Designing a minibinder against an archaeal peroxiredoxin

The target, a peroxiredoxin from Archaea: MLNVGDKAPDFTLMAYDRSMVTLSEHTGNRIILAFYPAAFTGVCTTEICTFSDSLTKLSESDTIIFGISADNVFANKIFAEQNNIKFPLLCDVERTAIKAYGVDIENFGAPGYVASQRSIFVIEEDGSIGYVWIAENPGIEPKYSEVFDYIKS

The starting binder: QRPSSYELFRAFEAAILRGDEALFDFVREQARDDERNFYRLYLREVLNDDGGRFFSEEQLEFMREQLARL

A model of the two together, with the target as the first chain:
């Protein structure tokens, strides 16, 4: 279980545009990791759209956002394009980051399918975790104002 | 009654990964027009781009066959 103050587990993941993102290469910036269960559920993940709509406010604080799910590049690309998502969606097909952050859920809507629980981690400029929110069930949205207030402090 | 859009998408993914024609037929029959349009977009994206980096030739051939039937 990761706690505030822990070093954020590193990862290298492919974004839907085929670029590679390594978390530790972005140290020096505050980073929001927005984990979500699935692209394209007939239910758009309001979490990702909300952060995308708020990007201007977050850019003023030099905050980077990465969305993370187990979806592949093809699903995430179409998801991002259809919802006009303005930050990278990282494709954790092997569930390495999902498991390292302790947010994996088994049998999510299909036998054997491992998805990410909805969660928010804020990584501080020094690479430590400064904020953690993990949904108690998939239907619970983040308290967006709480995250934004945290970023402002 | 019918599976949710999410359950159908999971079944769609399973069908293309396994080459499971019966499962794909079930998904196609249950899907709404908007869901079928998404499956077409998905398959076109795989087949017209770098899908060979992510799928076997057998999987790609299955996708070509099923796209023609969507």
């Amino acid at each position: 279980m990761l706690n505030v103050g822990d070093k954020a587990p590193d990862f290298t993941l492919m974004a839907y545009d085929r670029s590679m993102v390594t978390l530790s290469e972005h140290t020096g910036n505050r980073i929001i990791l927005a984990f979500y269960p699935a692209a394209f559920t007939g239910v758009c993940t309001t979490e990702i759209c909300t952060f995308s709509d708020s990007l201007t406010k977050l850019s003023e604080s030099d905050t980077i956002i990465f969305g993370i799910s187990a979806d592949n590049v093809f699903a995430n690309k179409i998801f991002a394009e259809q919802n006009n998502i303005k930050f990278p969606l990282l494709c954790d097909v092997e569930r390495t980051a999902i498991k390292a952050y302790g947010v994996d859920i088994e049998n999510f809507g299909a036998p054997g399918y491992v998805a990410s629980q909805r969660s928010i981690f804020v990584i501080e400029e020094d690479g430590s975790i400064g904020y953690v929110w993990i949904a108690e069930n998939p239907g619970i949205e983040p308290k967006y104002s709480e995250v934004f207030d945290y970023i402002k402090s | 009654q019918r599976p949710s859009s999410y359950e159908l998408f999971r079944a769609f993914e399973a069908a293309i990964l396994r080459g499971d024609e019966a499962l794909f037929d079930f998904v196609r029959e249950q899907a709404r027009d908007d869901e079928r349009n998404f499956y077409r977009l998905y398959l076109r994206e795989v087949l017209n781009d770098d899908g060979g980096r992510f799928f076997s030739e057998e999987q790609l051939e299955f996708m070509r066959e099923q796209l023609a039937r969507l």

The site has two neighbouring parts. Binder helix 1 meets target loops carrying A38, D71 and F108 through Y113. Binder helix 3 and the loop after it lie along a target helix bearing F74, K77 and I78, with the target's F40 and R18 nearby. Every structure and binding effect described here is computed, not measured. Substitutions are always in the binder, and each design is built on and compared with the current lead, initially the starting binder.

1. Problem: Binder E45 touches target F74 and forms a salt bridge with K77, while binder F54 rests on target V73 and F74. If we swap in E45T+F54M, does the predicted hold change? Solution: Yes, it weakens greatly. T45 touches target F74 and I78 but loses the bridge, and M54 keeps only F74. A shorter reach at 45 or the missing ring at 54 could be responsible.

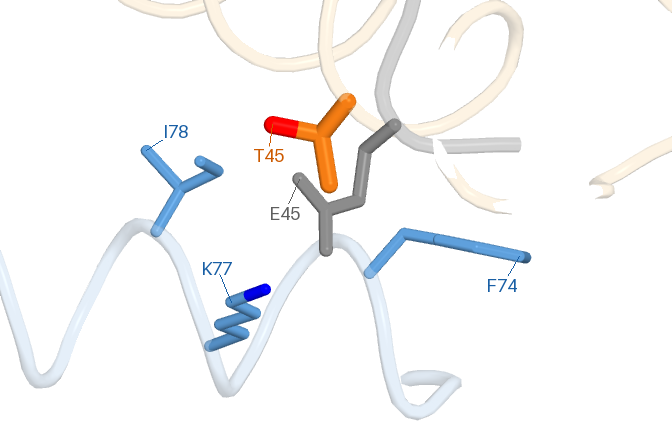
E45T beside target F74, K77 and I78, with the old side chain gray, the new one orange and target residues blue. Each close-up shows one of several predicted models, with close polar atoms joined by dashes; the text follows the consensus of the predictions, so the two can differ.

2. Problem: Binder Y6 contacts target A38, T41, F108 and G109, hydrogen-bonding to the F108 backbone. Binder R10 pairs with target D71 and touches A110 and Y113, and binder V46 touches target F74. What would you anticipate from Y6W+R10K+V46Y? Solution: A steep decline in predicted binding, with no reliable placement of the binder. Two larger rings may crowd the interface, though no single substitution can be blamed.

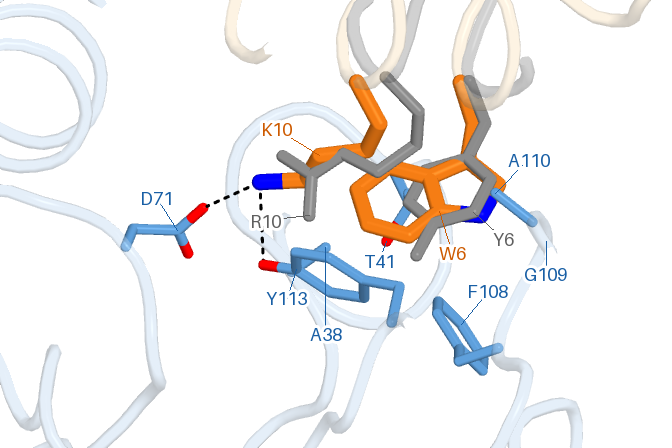
Y6W and R10K near target A38, D71, F108 and Y113.

3. Problem: Binder N37 has no lasting target contact, and E45 pairs with target K77. Is N37E+E45K predicted to be tighter, looser or the same? Solution: About the same, so the lead stays. E37 remains uninvolved. K45 sits near the like charge of target K77, but touches I78 and finds a new partner in E81. A long side chain here can apparently use either charge.

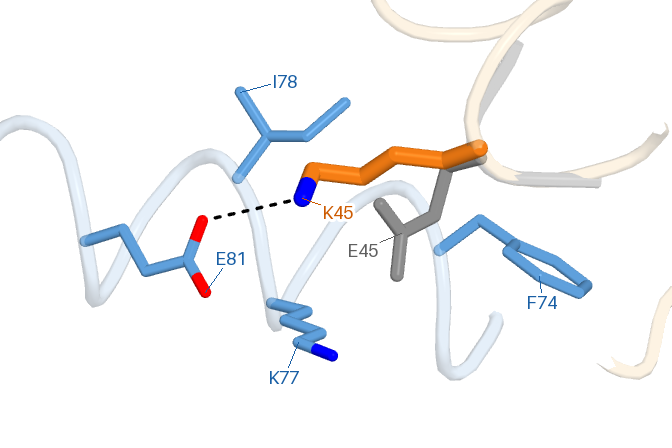
E45K among target F74, K77, I78 and E81.

4. Problem: Binder L41 lies against target I78, and binder R53 sits near the like charge of target R18. Does L41D+R53E alter the modelled grip? Solution: Yes, it loses much of its hold. D41 still touches target I78 and hydrogen-bonds to Q82, while E53 finds no steady partner. Putting a carboxylate against a greasy side chain probably costs more than the hydrogen bond repays.

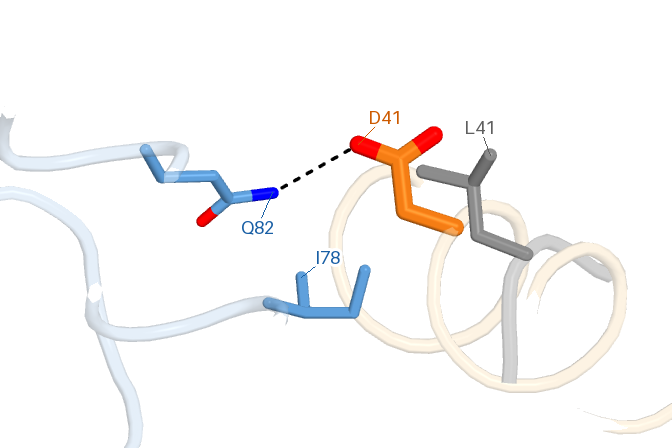
L41D beside target I78 and Q82.

5. Problem: Binder F9 grazes target A39, F40 and A75. Binder F38 rests on target F40 and I78, and binder F54 on target V73 and F74. What do you expect of F9S+F38K+F54W? Solution: A large predicted decline, with no dependable bound arrangement. Replacing three phenylalanines at once, two with polar residues, likely strips away nonpolar contact and may disturb the binder's own fold.

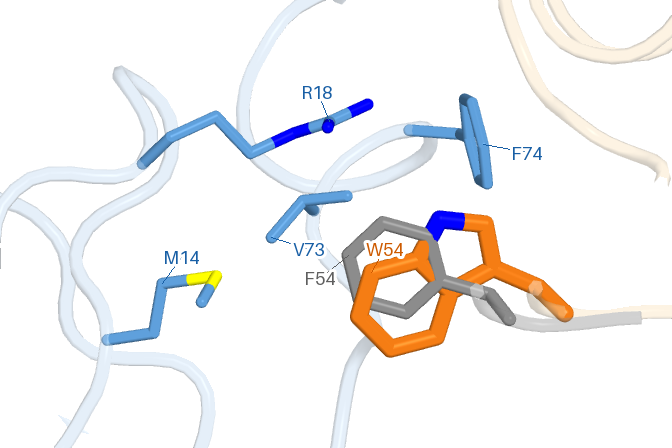
F54W near target M14, R18, V73 and F74.

6. Problem: Binder R10 pairs with target D71, binder E45 pairs with target K77, and binder F54 covers target V73 and F74. What is your verdict on R10I+E45K+F54M? Solution: Much looser in the prediction, which cannot settle on a placement. E45K was tolerated in design 3, so suspicion falls on R10I and on F54M, which also appeared in design 1.

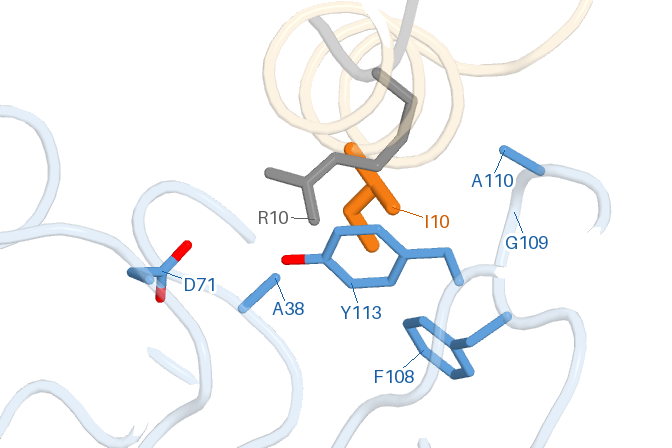
R10I near target D71, F108, A110 and Y113.

7. Problem: Binder Y6 lies against target A38 and F108, while binder R10 and D50 form salt bridges with target D71 and R18, respectively. With Y6E+R10S+D50G, does the binder hold on differently? Solution: Yes, it is predicted to hold better, and this becomes the current lead. E6 touches target P37, A38 and F108 and forms a salt bridge with R118. S10 meets target F108 and Y113, while G50 has no steady contact. Binder E7, A11 and E13 gain contacts with target F108, G109 and Y113, respectively. Smaller side chains plausibly let helix 1 settle closer, which together with the new bridge may outweigh the two lost.

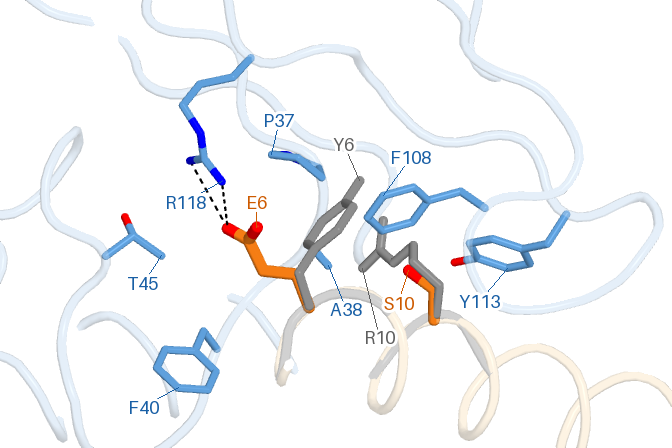
Y6E and R10S near target P37, F108, Y113 and R118, with the old binder laid onto the new pose.

8. Problem: Binder A11 touches target G109, and binder L41 now touches target I78 and Q82. What should A11V+L41F do? Solution: Predicted binding falls sharply. V11 adds target A110, but F41 loses Q82, and binder F38 loses target T41 and F79. The added bulk may shift the helices out of their close fit.

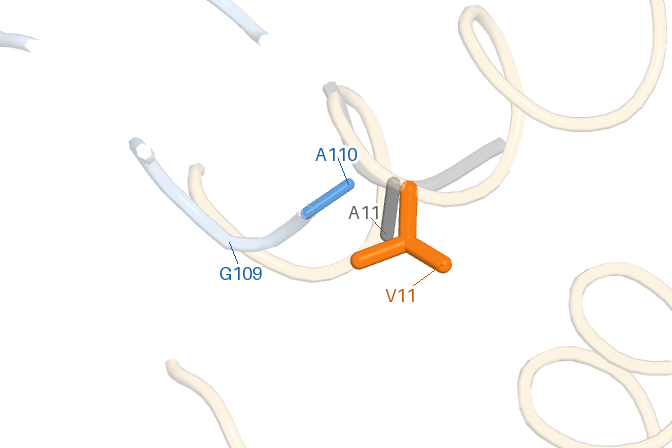
A11V beside target G109 and A110.

9. Problem: Binder S5 touches target F40, and binder E6 pairs with target R118. Binder Y42 hydrogen-bonds to target N72 and lies on F74 and A75. Is S5N+E6V+Y42D tighter, looser or the same? Solution: Far looser by prediction, with no trustworthy pose. Valine cannot form the salt bridge and aspartate cannot replace the ring, so both helices probably lose support.

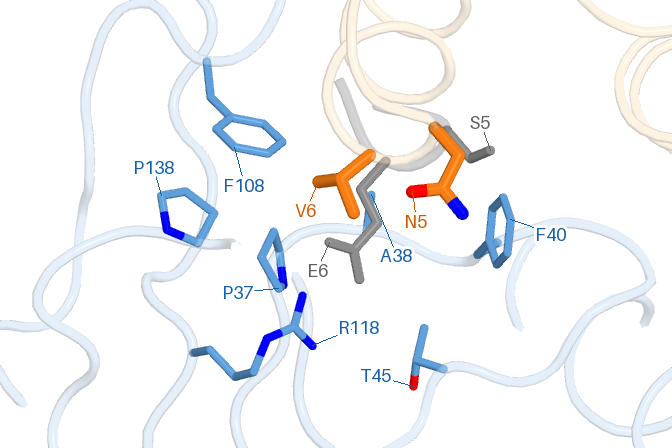
E6V and S5N near target P37, F40, F108 and R118, with the variant laid onto the earlier design's pose.

10. Problem: Binder A11 sits against target G109, and binder E45 touches target F74 and I78 while pairing with K77. Does A11H+E45I change the hold? Solution: Yes, the modelled hold is far weaker and the binder's position uncertain. Histidine may be too large for the loop. Isoleucine, like threonine earlier, lacks the reach and charge that let glutamate or lysine find a partner.

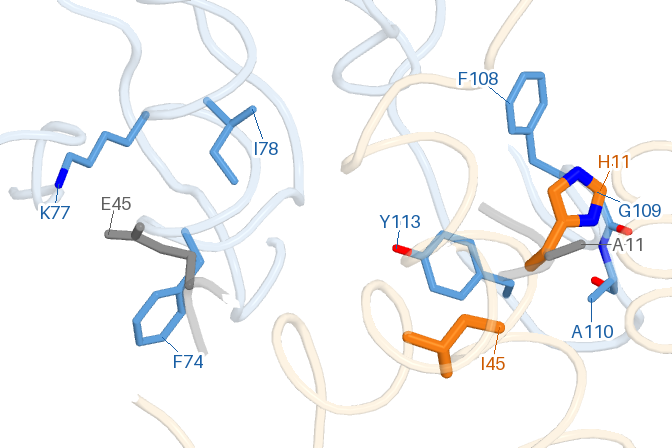
E45I and A11H near target F74, K77, I78 and G109, with the variant laid onto the earlier design's pose.

11. Problem: Binder D49 pairs with target R18 and touches F74, while binder M63, in helix 4, has no regular target contact. What would you anticipate from D49E+M63A? Solution: A predicted improvement, carried forward as the current lead. E49 keeps target F74 but drops the bridge, and A63 stays out of contact. Binder R53 no longer sits by target R18, and binder E13 trades packing against target Y113 for a hydrogen bond. Reduced repulsion or glutamate's greater liking for helices might help, but the contacts do not clearly explain the gain.

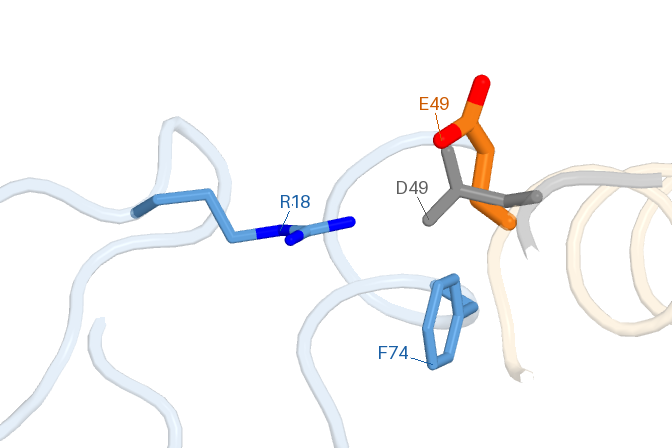
D49E beside target R18 and F74.

12. Problem: Binder E7 touches target F108 and G109. Binder E13 hydrogen-bonds to target Y113 near the like charge of D71, and binder E35 skims target F40. What is your call on E7S+E13L+E35I? Solution: Much looser, as computed. S7 keeps only target F108, L13 just brushes N72 and Y113, and I35 has no steady contact. Binder S5 also loses target F40. Any relief of repulsion seems too small to cover these losses.

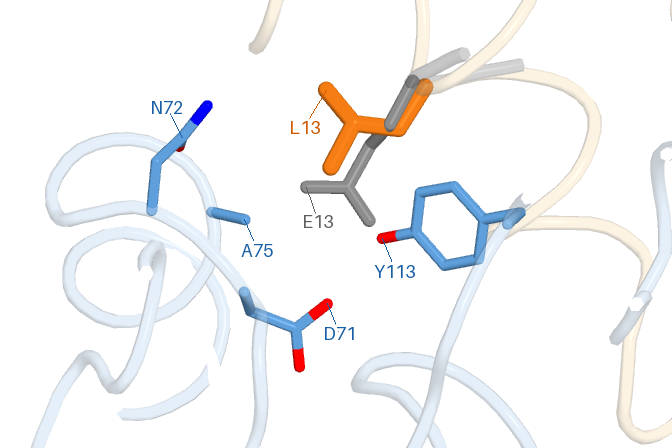
E13L near target D71, N72, A75 and Y113.

13. Problem: Binder E6 forms its salt bridge with target R118, and binder E35 lightly meets target F40. If we swap in E6Q+E35Y, is the hold any different? Solution: Yes, it is predicted to be far weaker. Q6 touches target P37, T41 and F108 without the bridge, and Y35 only grazes F40 and G42. Glutamine nearly matches glutamate in shape, which points to the missing charge, although E35Y may contribute.

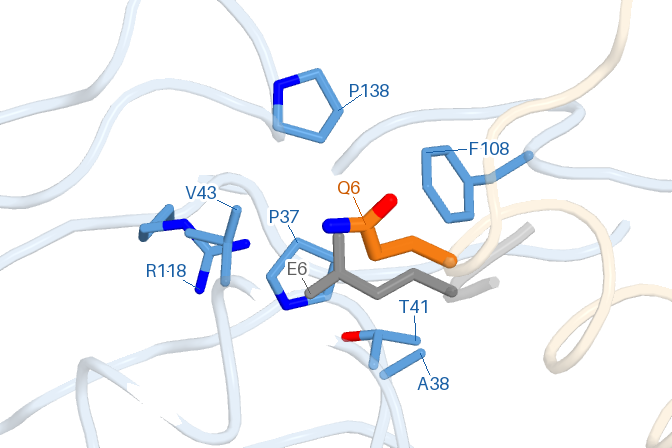
E6Q near target P37, T41, F108 and R118.

14. Problem: Binder E7 lies against target F108 and G109, and binder A11 against G109. What outcome do you expect from E7K+A11R? Solution: A predicted decline, though a more moderate one. Both positions keep their contacts, and R11 adds a hydrogen bond to the target G109 backbone. The contacts leave the loss unexplained, but extra positive charge on the helix that approaches target R118 could be unfavorable.

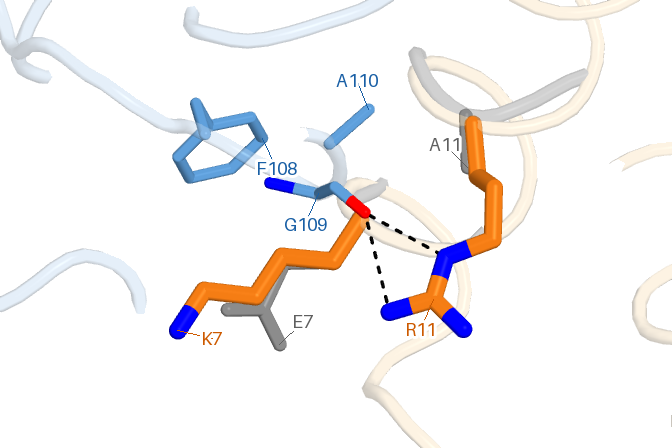
E7K and A11R beside target F108, G109 and A110.

15. Problem: Binder E6 touches target P37, A38 and F108 and pairs with R118, while binder Q66 makes no consistent target contact. Is E6D+Q66A tighter, looser or the same? Solution: Essentially the same in the prediction, and the lead stands. D6 gives up target P37 but keeps A38, F108 and the bridge, and A66 remains uninvolved. Alongside design 13, this suggests that charge matters more than length at position 6.

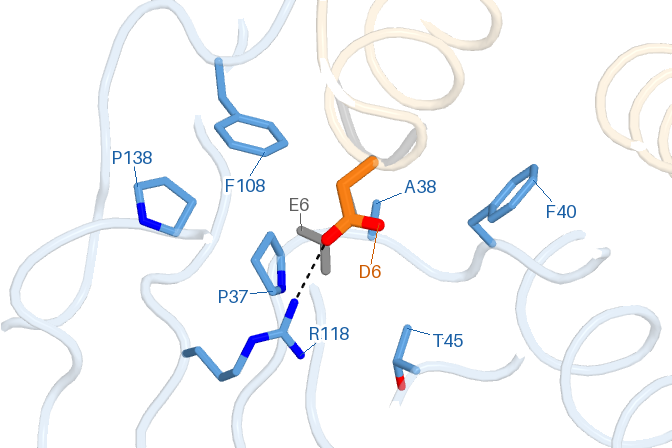
E6D near target P37, A38, F108 and R118.

16. Problem: Binder E7 touches target F108 and G109, and binder Y42 lies on target F74 and A75 while hydrogen-bonding to N72. Does E7F+Y42W change the grip? Solution: Yes, the predicted grip is largely lost, and no convincing complex emerges. Tryptophan lacks tyrosine's hydroxyl, and either new ring may be too bulky for its place.

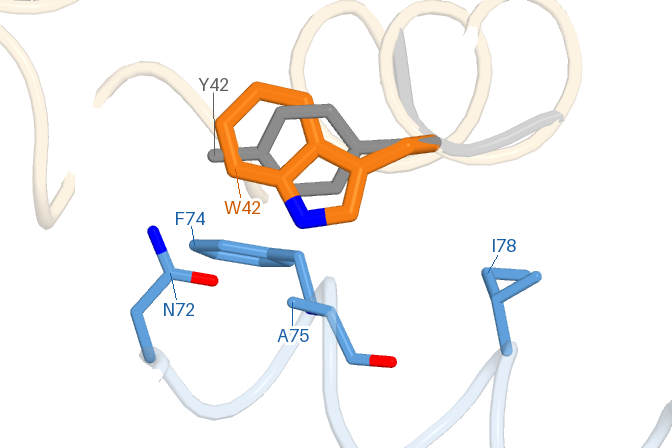
Y42W near target N72, F74, A75 and I78, with the variant laid onto the earlier design's pose.

The best overall is design 11, carrying Y6E+R10S+D50G+D49E+M63A. It is predicted to bind far better than the starting binder, with a confidently modelled interface.

Its sequence: QRPSSEELFSAFEAAILRGDEALFDFVREQARDDERNFYRLYLREVLNEGGGRFFSEEQLEFAREQLARL

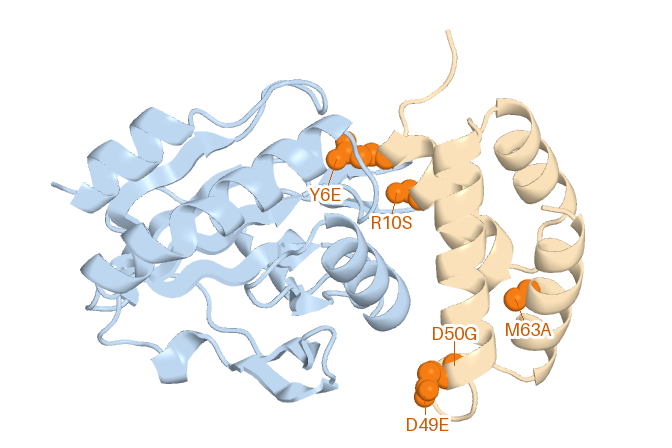
The whole final complex, with the target pale blue, the binder pale orange and side chains that differ from the start as orange spheres.

What does this target want? Substitutions always came in groups, so each preference is an inference. On binder helix 1, the predictions favor glutamate or aspartate at 6, facing target R118, and small residues, S10 and A11, against the target loop from F108 to Y113. They also favor keeping binder E7 beside target F108 and binder E13 hydrogen-bonded to target Y113.

Across the rest of the site, they favor nonpolar cover: binder F38 and L41 over target I78, and binder Y42, V46, F54 and F55 around target F74, with the Y42 hydroxyl reaching target N72. Binder position 45 appears to suit a long, charged side chain that can reach target K77 or E81. Salt bridges to target D71 and R18 seem dispensable. The predictions argue against extra bulk at binder positions 11, 41 and 42, against charged residues in place of binder F38, L41 or Y42, and against neutralizing E6.